Researcher: The target is the ribonuclease P protein component from Eubacteriales: MIGATVLEKINNKLVTLKKNKEFTFVYHRGKSCATRRMVLIYFKNRYGGIRSGFSVSKKVGKAVARNKVRRRMKECMREMLGEMTAQNANLIFVARACIAEATYSEIRKDMRYLLKKAGLLVPEKPGPTTGSGQLV

The starting binder is a nanobody: QVQLVEYGGGSVQAGGYLRLSCVASGSISGILGSGWYRQAPGKERELVASIFSTGSTAYADSVKGRFTISRDNAKNTVYLQMNSLKPEDTAVYYCAAFRITEELTRYWGQGTQVTVSS

Here is the predicted structure of the unmutated complex.
Amino acid sequence: MIGATVLEKINNKLVTLKKNKEFTFVYHRGKSCATRRMVLIYFKNRYGGIRSGFSVSKKVGKAVARNKVRRRMKECMREMLGEMTAQNANLIFVARACIAEATYSEIRKDMRYLLKKAGLLVPEKPGPTTGSGQLV
Amino acid sequence: QVQLVEYGGGSVQAGGYLRLSCVASGSISGILGSGWYRQAPGKERELVASIFSTGSTAYADSVKGRFTISRDNAKNTVYLQMNSLKPEDTAVYYCAAFRITEELTRYWGQGTQVTVSS
Repeated sequence: MIGATVLEKINNKLVTLKKNKEFTFVYHRGKSCATRRMVLIYFKNRYGGIRSGFSVSKKVGKAVARNKVRRRMKECMREMLGEMTAQNANLIFVARACIAEATYSEIRKDMRYLLKKAGLLVPEKPGPTTGSGQLV
Repeated sequence: QVQLVEYGGGSVQAGGYLRLSCVASGSISGILGSGWYRQAPGKERELVASIFSTGSTAYADSVKGRFTISRDNAKNTVYLQMNSLKPEDTAVYYCAAFRITEELTRYWGQGTQVTVSS
């Protein structure tokens, strides 16, 4: 399970970042990429699989709205685990205020784009840049 | 741009206390979090404490129970209360801030010396 090949994933089980120190480390050391609706900050590890955090500020709305956004981002991430490479990483998705107006499909599109840009998704069709994903 | 200025460093005896301040100015909207790092001679810079825009905090294990980070938003100031100081706390203490606009940007202060004598 953990340490599986690029095409294998950890049983669609989303593992989240738990400790504030883990978030601080990713903010300190990670790389970032963004869409209009969110920012992905990521740090690629040697071990530990994929662990994800979801930061939704009060600018998005009241608690109910923020929890809805957080739930949707978690569901999108869970859906994509099967498409991830074998690369271990700690991820933080930071929602921007305009995400409050987004549909689920738009959130999924953004998250997919960001994960691809970070080099964390297996290509849908092999391009000139990657092979089968045999190694990470 | 964000400018960070540290205040409150100095020399104290072991067991003493100090309070550091970090005043932020400039384009401070979008600051995700702030924190204190320290660097002793010959060592790498390490996290001491952080505080997020949500109010959540994190501490290095070596300072838990002795140091407290806090924020005064009206003054754009982050504080580090350092109690029960030990000689191994001797370092230059740096304020840091993490801001998200287009991408994550990191800002650092110039540092303030803290010296704890035995």

Where do they meet?

Modeller: The structures and outcomes here are all computed predictions, and real binding may differ. Numbering runs sequentially along each chain, without an antibody scheme. The binder's CDR2 and nearby framework cover the target's helical residues Asn20, Lys21 and Thr24. Target Tyr27 and His28 are surrounded by several binder side chains, and CDR3 reaches on to the target's strand residues Val39, Ile41 and Val94 and loop residue Arg96.

Researcher: Each round builds on the best design so far, the baseline. Does S50D weaken or strengthen the grip?

Modeller: It weakens the predicted grip. Ser50 in CDR2 hydrogen-bonds to target Thr24. Aspartate keeps that bond and also presses against Thr24, so the cost may lie in fitting a larger, charged group into a close space.

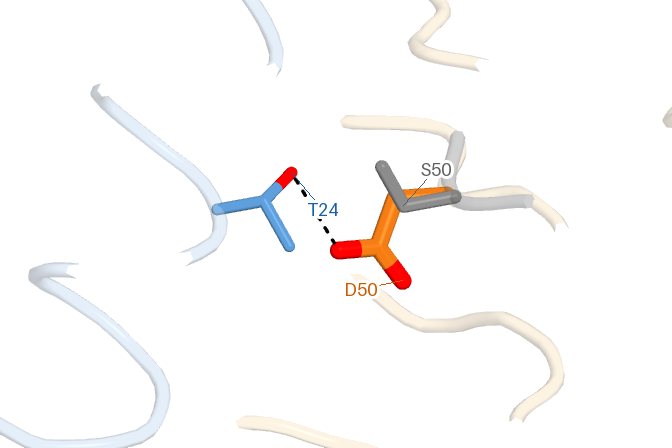
S50D beside target Thr24, with the old side chain gray, the new one orange and the target's residues blue. Dashes in these pictures mark polar contacts in a single prediction; the text goes by what most predictions agree on, which may be fewer bonds.

Researcher: Does L104V make this a weaker binder?

Modeller: Yes, it is predicted to be much weaker. Leu104 in CDR3 lies against target Tyr27 and Ile41, and with valine the binder has no reliable placement. The shorter side chain probably cannot bridge helix and strand.

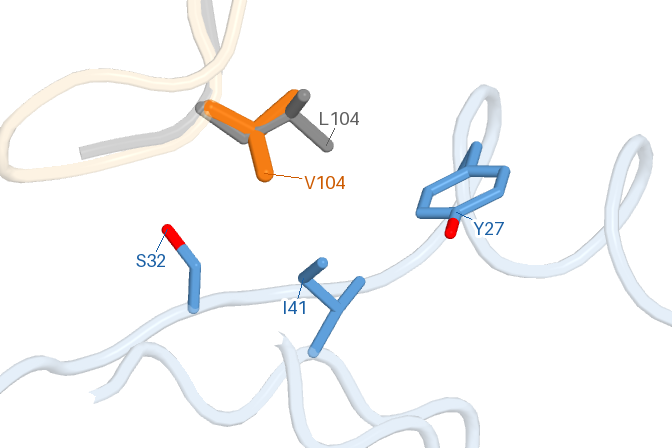
L104V with target Tyr27, Ser32 and Ile41.

Researcher: Should I expect L32W+R106H to boost binding?

Modeller: No, expect a decline. In CDR1, Trp32 keeps leucine's contact with target Tyr27, adds a hydrogen bond to it and reaches target Ser55, Ser57 and Val94. In CDR3, Arg106 rests on target His28 and hydrogen-bonds to the backbone of Tyr27, His28 and Gly30, whereas histidine keeps only the Tyr27 bond. Binder Glu102 also loses its backbone bond to target Arg96. These losses may outweigh the gains, though neither substitution is isolated.

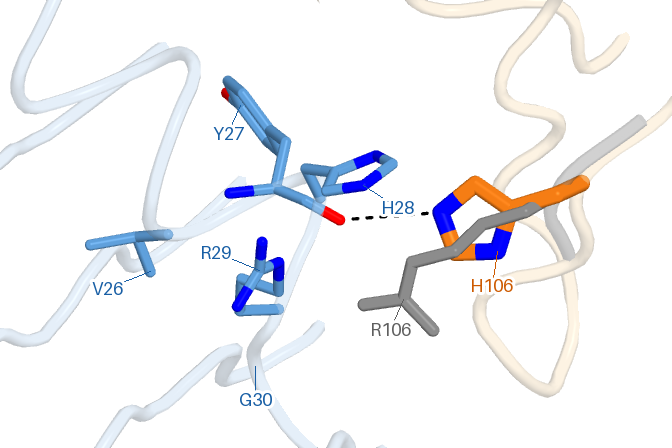
R106H with target Tyr27, His28 and Gly30.

Researcher: After F52T+E102F, does the binder attach better?

Modeller: Yes, it is predicted to attach better, and this becomes the baseline. Phe52 in CDR2 covers target Asn20, Phe23, Thr24 and Tyr27, while threonine meets only Asn20. Phe102 in CDR3 keeps glutamate's backbone hydrogen bond to target Arg96. Binder Leu32 now reaches target Val94, and binder Ser50 and Ser56 replace Thr57 in bonding to Asn20, though binder Asp61 loses its salt bridge to target Lys21. A smaller residue at 52 may let the binder settle differently, but the credit belongs to the pair.

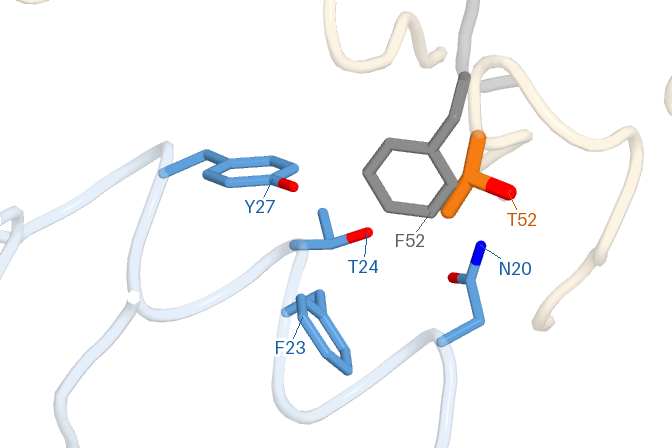
F52T with target Asn20, Phe23, Thr24 and Tyr27.

Researcher: With L104T+R106I, would the complex be more or less stable?

Modeller: Far less stable, by prediction, with no dependable bound arrangement. Baseline Leu104 touches target Tyr27 and Ile41 and has a backbone hydrogen bond to target Ser32. Threonine offers less hydrophobic reach, and isoleucine cannot supply Arg106's side-chain bonds to the target backbone. Either could be responsible.

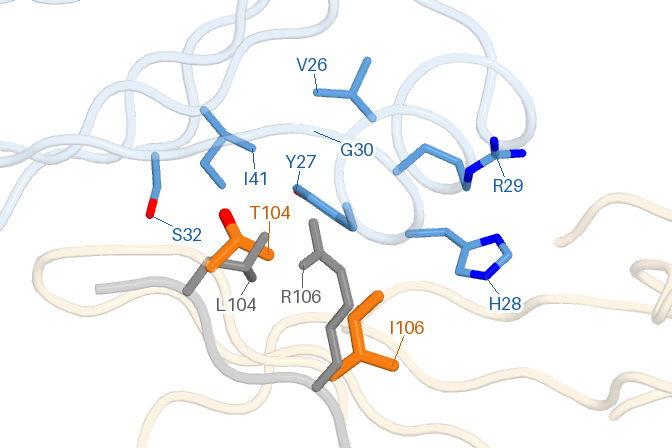
L104T+R106I overlaid on the baseline pose, with target Tyr27, His28, Gly30, Ser32 and Ile41.

Researcher: Would you expect L32I+I100T to destabilise the complex?

Modeller: No, I expect it to be stabilised, and both substitutions join the baseline. Ile32 keeps leucine's contacts with target Tyr27 and Val94. In CDR3, Thr100 keeps isoleucine's contact with target Val39 but gives up Ile41. The binder's Thr57 bond to Asn20 and Asp61 salt bridge return, and its Glu103 meets target Ser32. Its Ser50 and Ser56 bonds to Asn20 go, as does a bond from its Tyr37 to target His28. This mixed exchange does not clearly explain the gain.

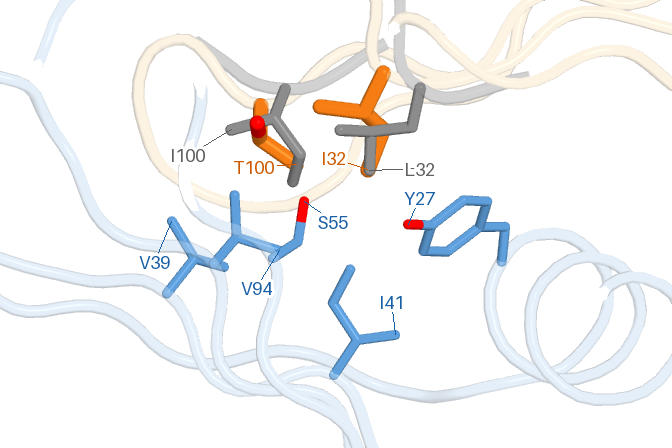
L32I+I100T with target Tyr27, Val39, Ile41 and Val94.

Researcher: Does E103L loosen or tighten the grip?

Modeller: Neither, the predicted grip is essentially unchanged, so the baseline stays. Glu103 in CDR3 lies along target strand residues Ser32 and Cys33, and leucine extends this to Ala34. Binder Phe102 gains a backbone bond to target Arg96, while binder Thr100 leaves target Val39. The charge at 103 seems dispensable.

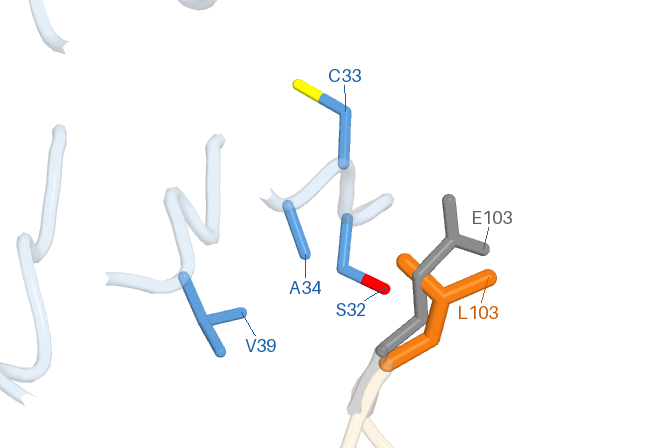
E103L with target Ser32, Cys33, Ala34 and Val39.

Researcher: Is the binder weaker with A58Y+F98I?

Modeller: Yes, far weaker in the prediction, which cannot place it with confidence. Ala58 in CDR2 sits against target Asn20 and Lys21, and Phe98 in CDR3 against target Tyr27 and His28. Tyrosine may crowd the first spot, while isoleucine removes an aromatic partner for the target's rings.

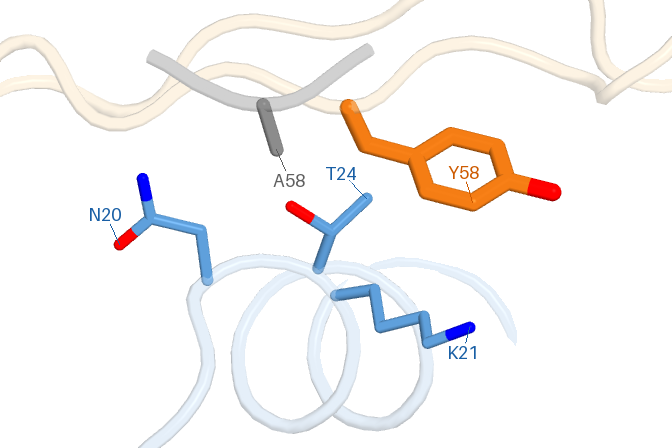
A58Y with target Asn20, Lys21 and Thr24.

Researcher: Is I32F+T57D likely to boost binding?

Modeller: No, expect a steep decline, with no clear docking. Binder Ile32 fits against target Tyr27 and Val94, where a rigid ring may fit poorly. Binder Thr57 has a backbone bond to target Asn20 that aspartate could in principle keep, so the contacts leave the cause open.

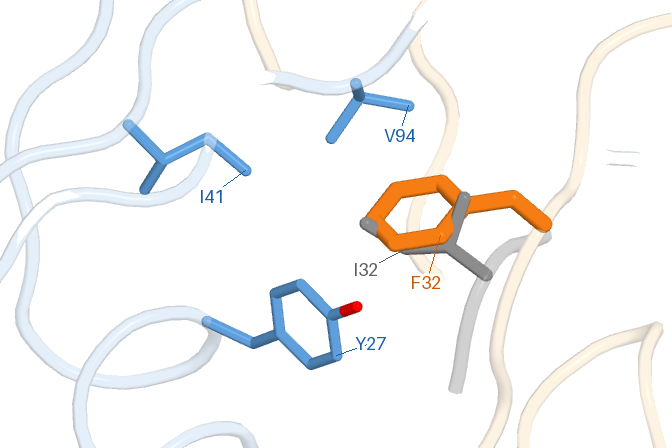
I32F with target Tyr27, Ile41 and Val94.

Researcher: Does the binder attach better after T100L?

Modeller: No, its modelled attachment is much poorer. Leucine reaches target Ile41 and Val94 as well as threonine's partner Val39. Binder Tyr37 gains a hydrogen bond to target His28, and binder Phe102 leans on target Arg96. However, binder Ile32 loses Val94, and binder Glu103 leaves target Ser32 and Cys33. Isoleucine and threonine both branch next to the backbone, and leucine's different shape may displace its neighbours.

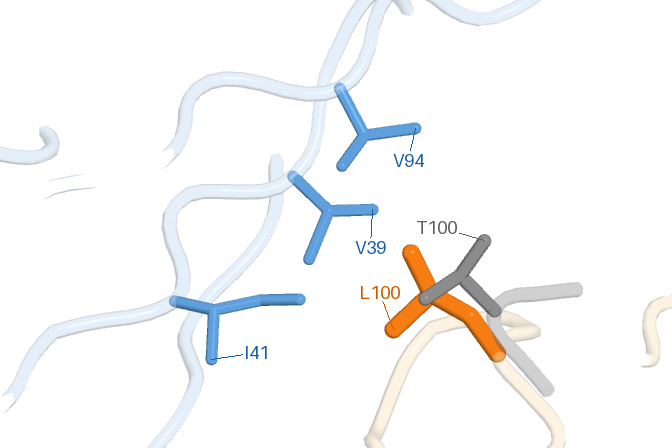
T100L with target Val39, Ile41 and Val94.

Researcher: Would E103Y+R106Y make the complex more or less stable?

Modeller: Much less stable, as computed, and the binding geometry becomes uncertain. Tyrosines replace Glu103, beside target Ser32 and Cys33, and Arg106, which bonds to the target backbone around His28. Since 103 tolerates leucine, I suspect the lost arginine, although a ring at 103 could also interfere.

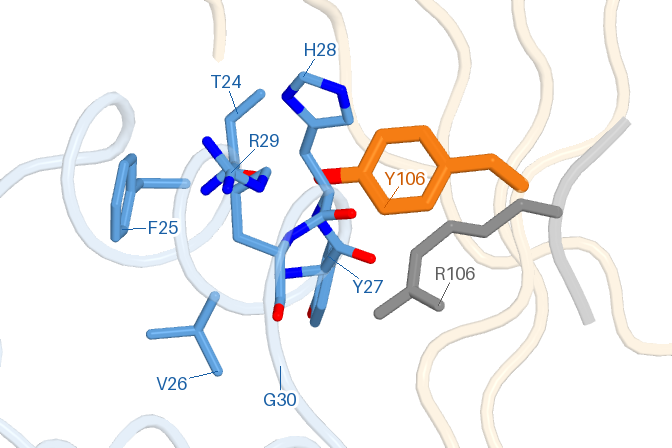
R106Y overlaid on the baseline pose, with target Tyr27, His28 and Gly30.

Researcher: Would I32D+R106F destabilise the complex?

Modeller: Yes, severe destabilisation is predicted, and no convincing complex forms. Aspartate brings a charge to where Ile32 meets target Tyr27 and Val94, a largely nonpolar surface. Phenylalanine's ring cannot donate the hydrogen bonds that Arg106 gives the target backbone. Both plausibly cost something.

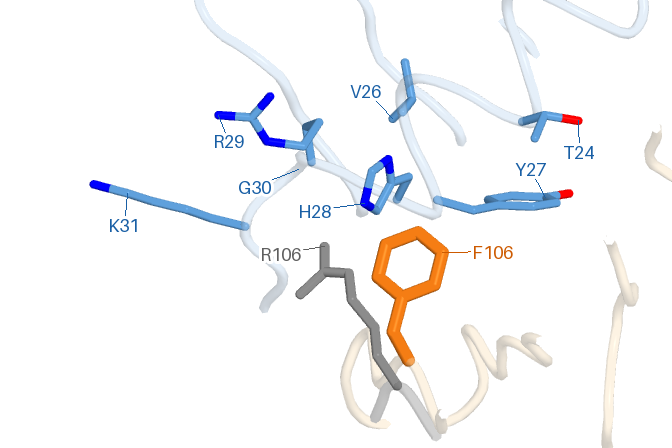
R106F overlaid on the baseline pose, with target Tyr27, His28 and Gly30.

Researcher: Does F98Q+T101N strengthen or weaken the grip?

Modeller: It greatly weakens the predicted grip, leaving the binder's position unresolved. Glutamine removes the Phe98 ring from target Tyr27 and His28. Thr101 in CDR3 has a backbone bond to target Arg96, which asparagine might disturb by reshaping the loop. This round cannot separate those effects.

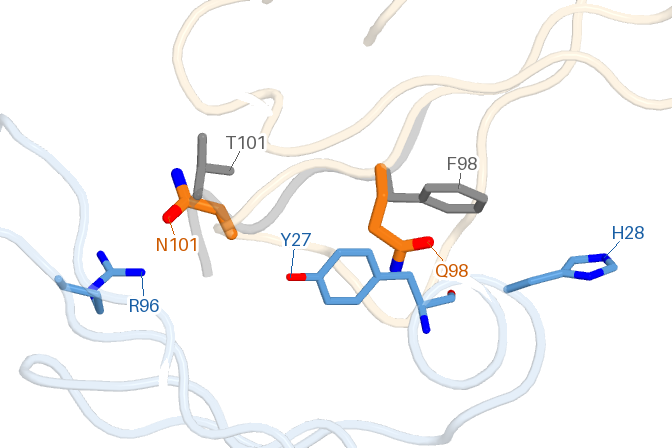
F98Q+T101N overlaid on the baseline pose, with target Tyr27, His28 and Arg96.

Researcher: Does S50A+R106K give a weaker binder?

Modeller: Yes, a far weaker one is predicted, without a trustworthy placement. Alanine lacks the hydroxyl that Ser50 offers target Thr24. Lysine keeps Arg106's charge but lacks the broad guanidinium group suited to bonding the backbone of target Tyr27, His28 and Gly30 at once. Hydrogen-bond geometry may matter at either position.

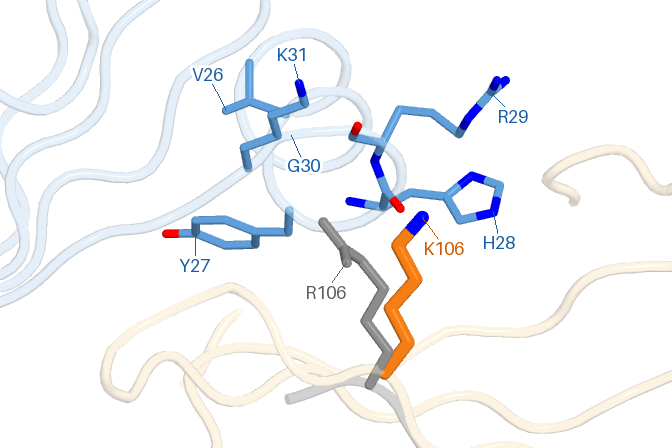
R106K overlaid on the baseline pose, with target Tyr27, His28 and Gly30.

Researcher: Should I expect a boost from S56G?

Modeller: Yes, a boost is predicted, and Gly56 enters the baseline. Serine and glycine at this CDR2 position both only graze target Asn20. Elsewhere, binder Phe102 gains a backbone bond to target Arg96. Glycine may ease the CDR2 turn, but the local contacts do not explain the improvement.

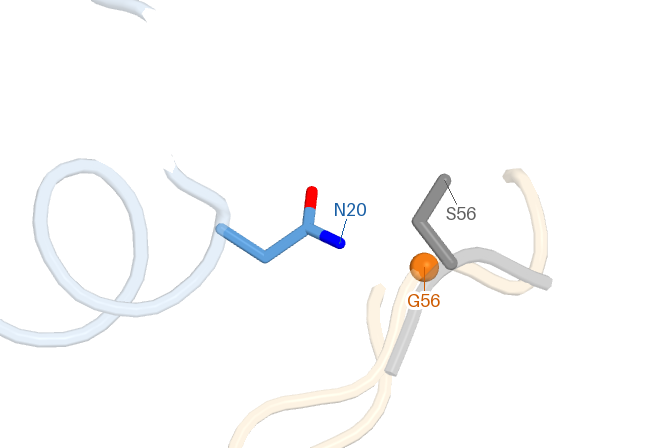
S56G with target Asn20.

Researcher: With I32F+A58E, does the binder attach better than before?

Modeller: No, it is expected to attach far less well, with no settled orientation. Phenylalanine again replaces Ile32 against target Tyr27 and Val94. Glutamate might pair with target Lys21, but it needs more room than Ala58 takes beside Lys21 and Asn20. Poor fit at either spot is possible.

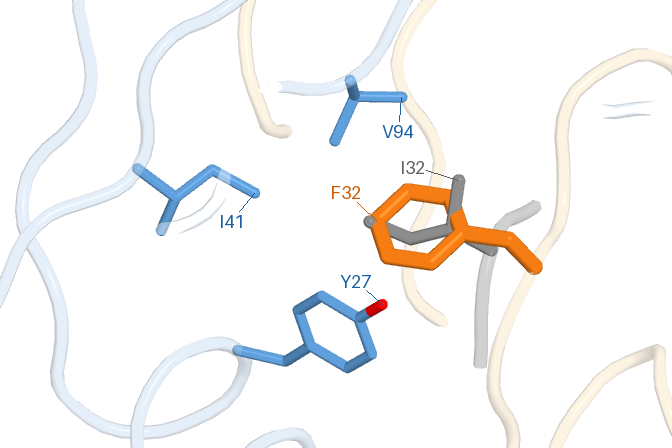
I32F with target Tyr27, Ile41 and Val94.

Researcher: If S29A goes in, is the complex more or less stable?

Modeller: About equally stable in the prediction, so the baseline keeps serine. Ser29 in CDR1 merely brushes target Lys59, and alanine makes no lasting contact, as befits a peripheral position.

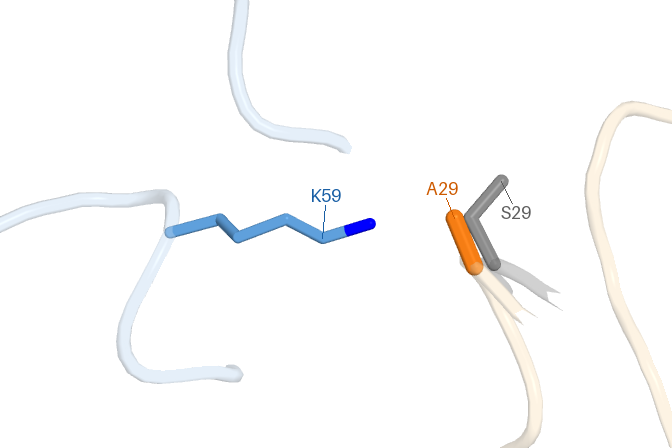
S29A with target Lys59.

Researcher: Do you expect S50L to destabilise the complex?

Modeller: Yes, I expect a large loss of stability, with no well-defined binding mode. Ser50 nestles against target Thr24 and hydrogen-bonds to it. Leucine cannot make that bond and is probably too bulky.

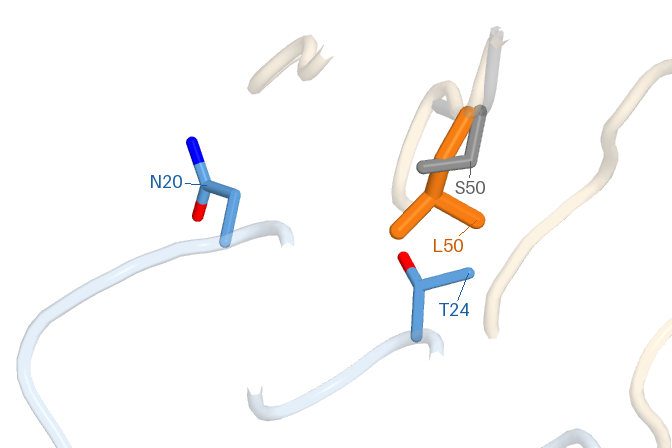
S50L overlaid on the baseline pose, with target Asn20 and Thr24.

Researcher: Which design comes out best?

Modeller: The one carrying L32I+F52T+S56G+I100T+E102F, predicted to bind far better than the start and with a confidently modelled interface: QVQLVEYGGGSVQAGGYLRLSCVASGSISGIIGSGWYRQAPGKERELVASITSTGGTAYADSVKGRFTISRDNAKNTVYLQMNSLKPEDTAVYYCAAFRTTFELTRYWGQGTQVTVSS

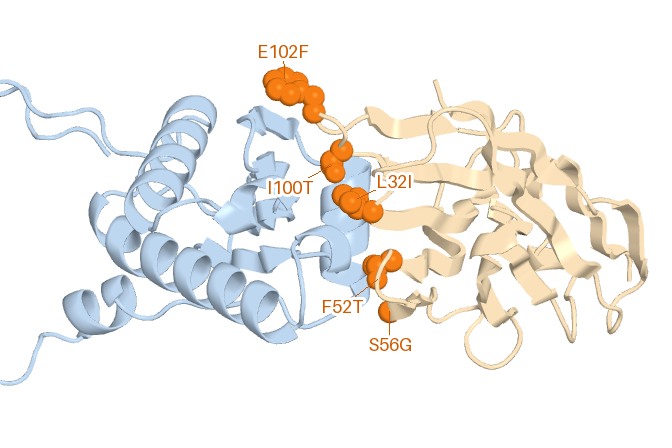
The whole final complex, with the target pale blue, the binder pale orange and the side chains that differ from the start as orange spheres.

Researcher: What does this target want from a binder?

Modeller: The predictions favor enclosing target Tyr27 and His28 with an aliphatic residue at binder position 32, an aromatic Phe98 and a full-length Leu104, supported by framework Tyr37 and Trp108. They favor Arg106 for bonding to the adjoining target backbone. The evidence for 32, 98 and 106 comes only from paired substitutions.

Against target Asn20, Lys21 and Thr24, they favor a compact CDR2, with a small hydroxyl at 50, glycine at 56 and, less certainly, Thr52 and Ala58. In CDR3, threonine suits 100 beside target Val39, positions 101 and 102 hold target Arg96 through backbone bonds, and 103 accepts glutamate or leucine.

They argue against bulk or negative charge at 50, a shorter side chain at 104 and leucine at 100, and probably against replacing Phe98 or Arg106 or putting rings or charge at 32. A larger side chain that touches more of the target can still lower predicted binding when its neighbours lose their hold.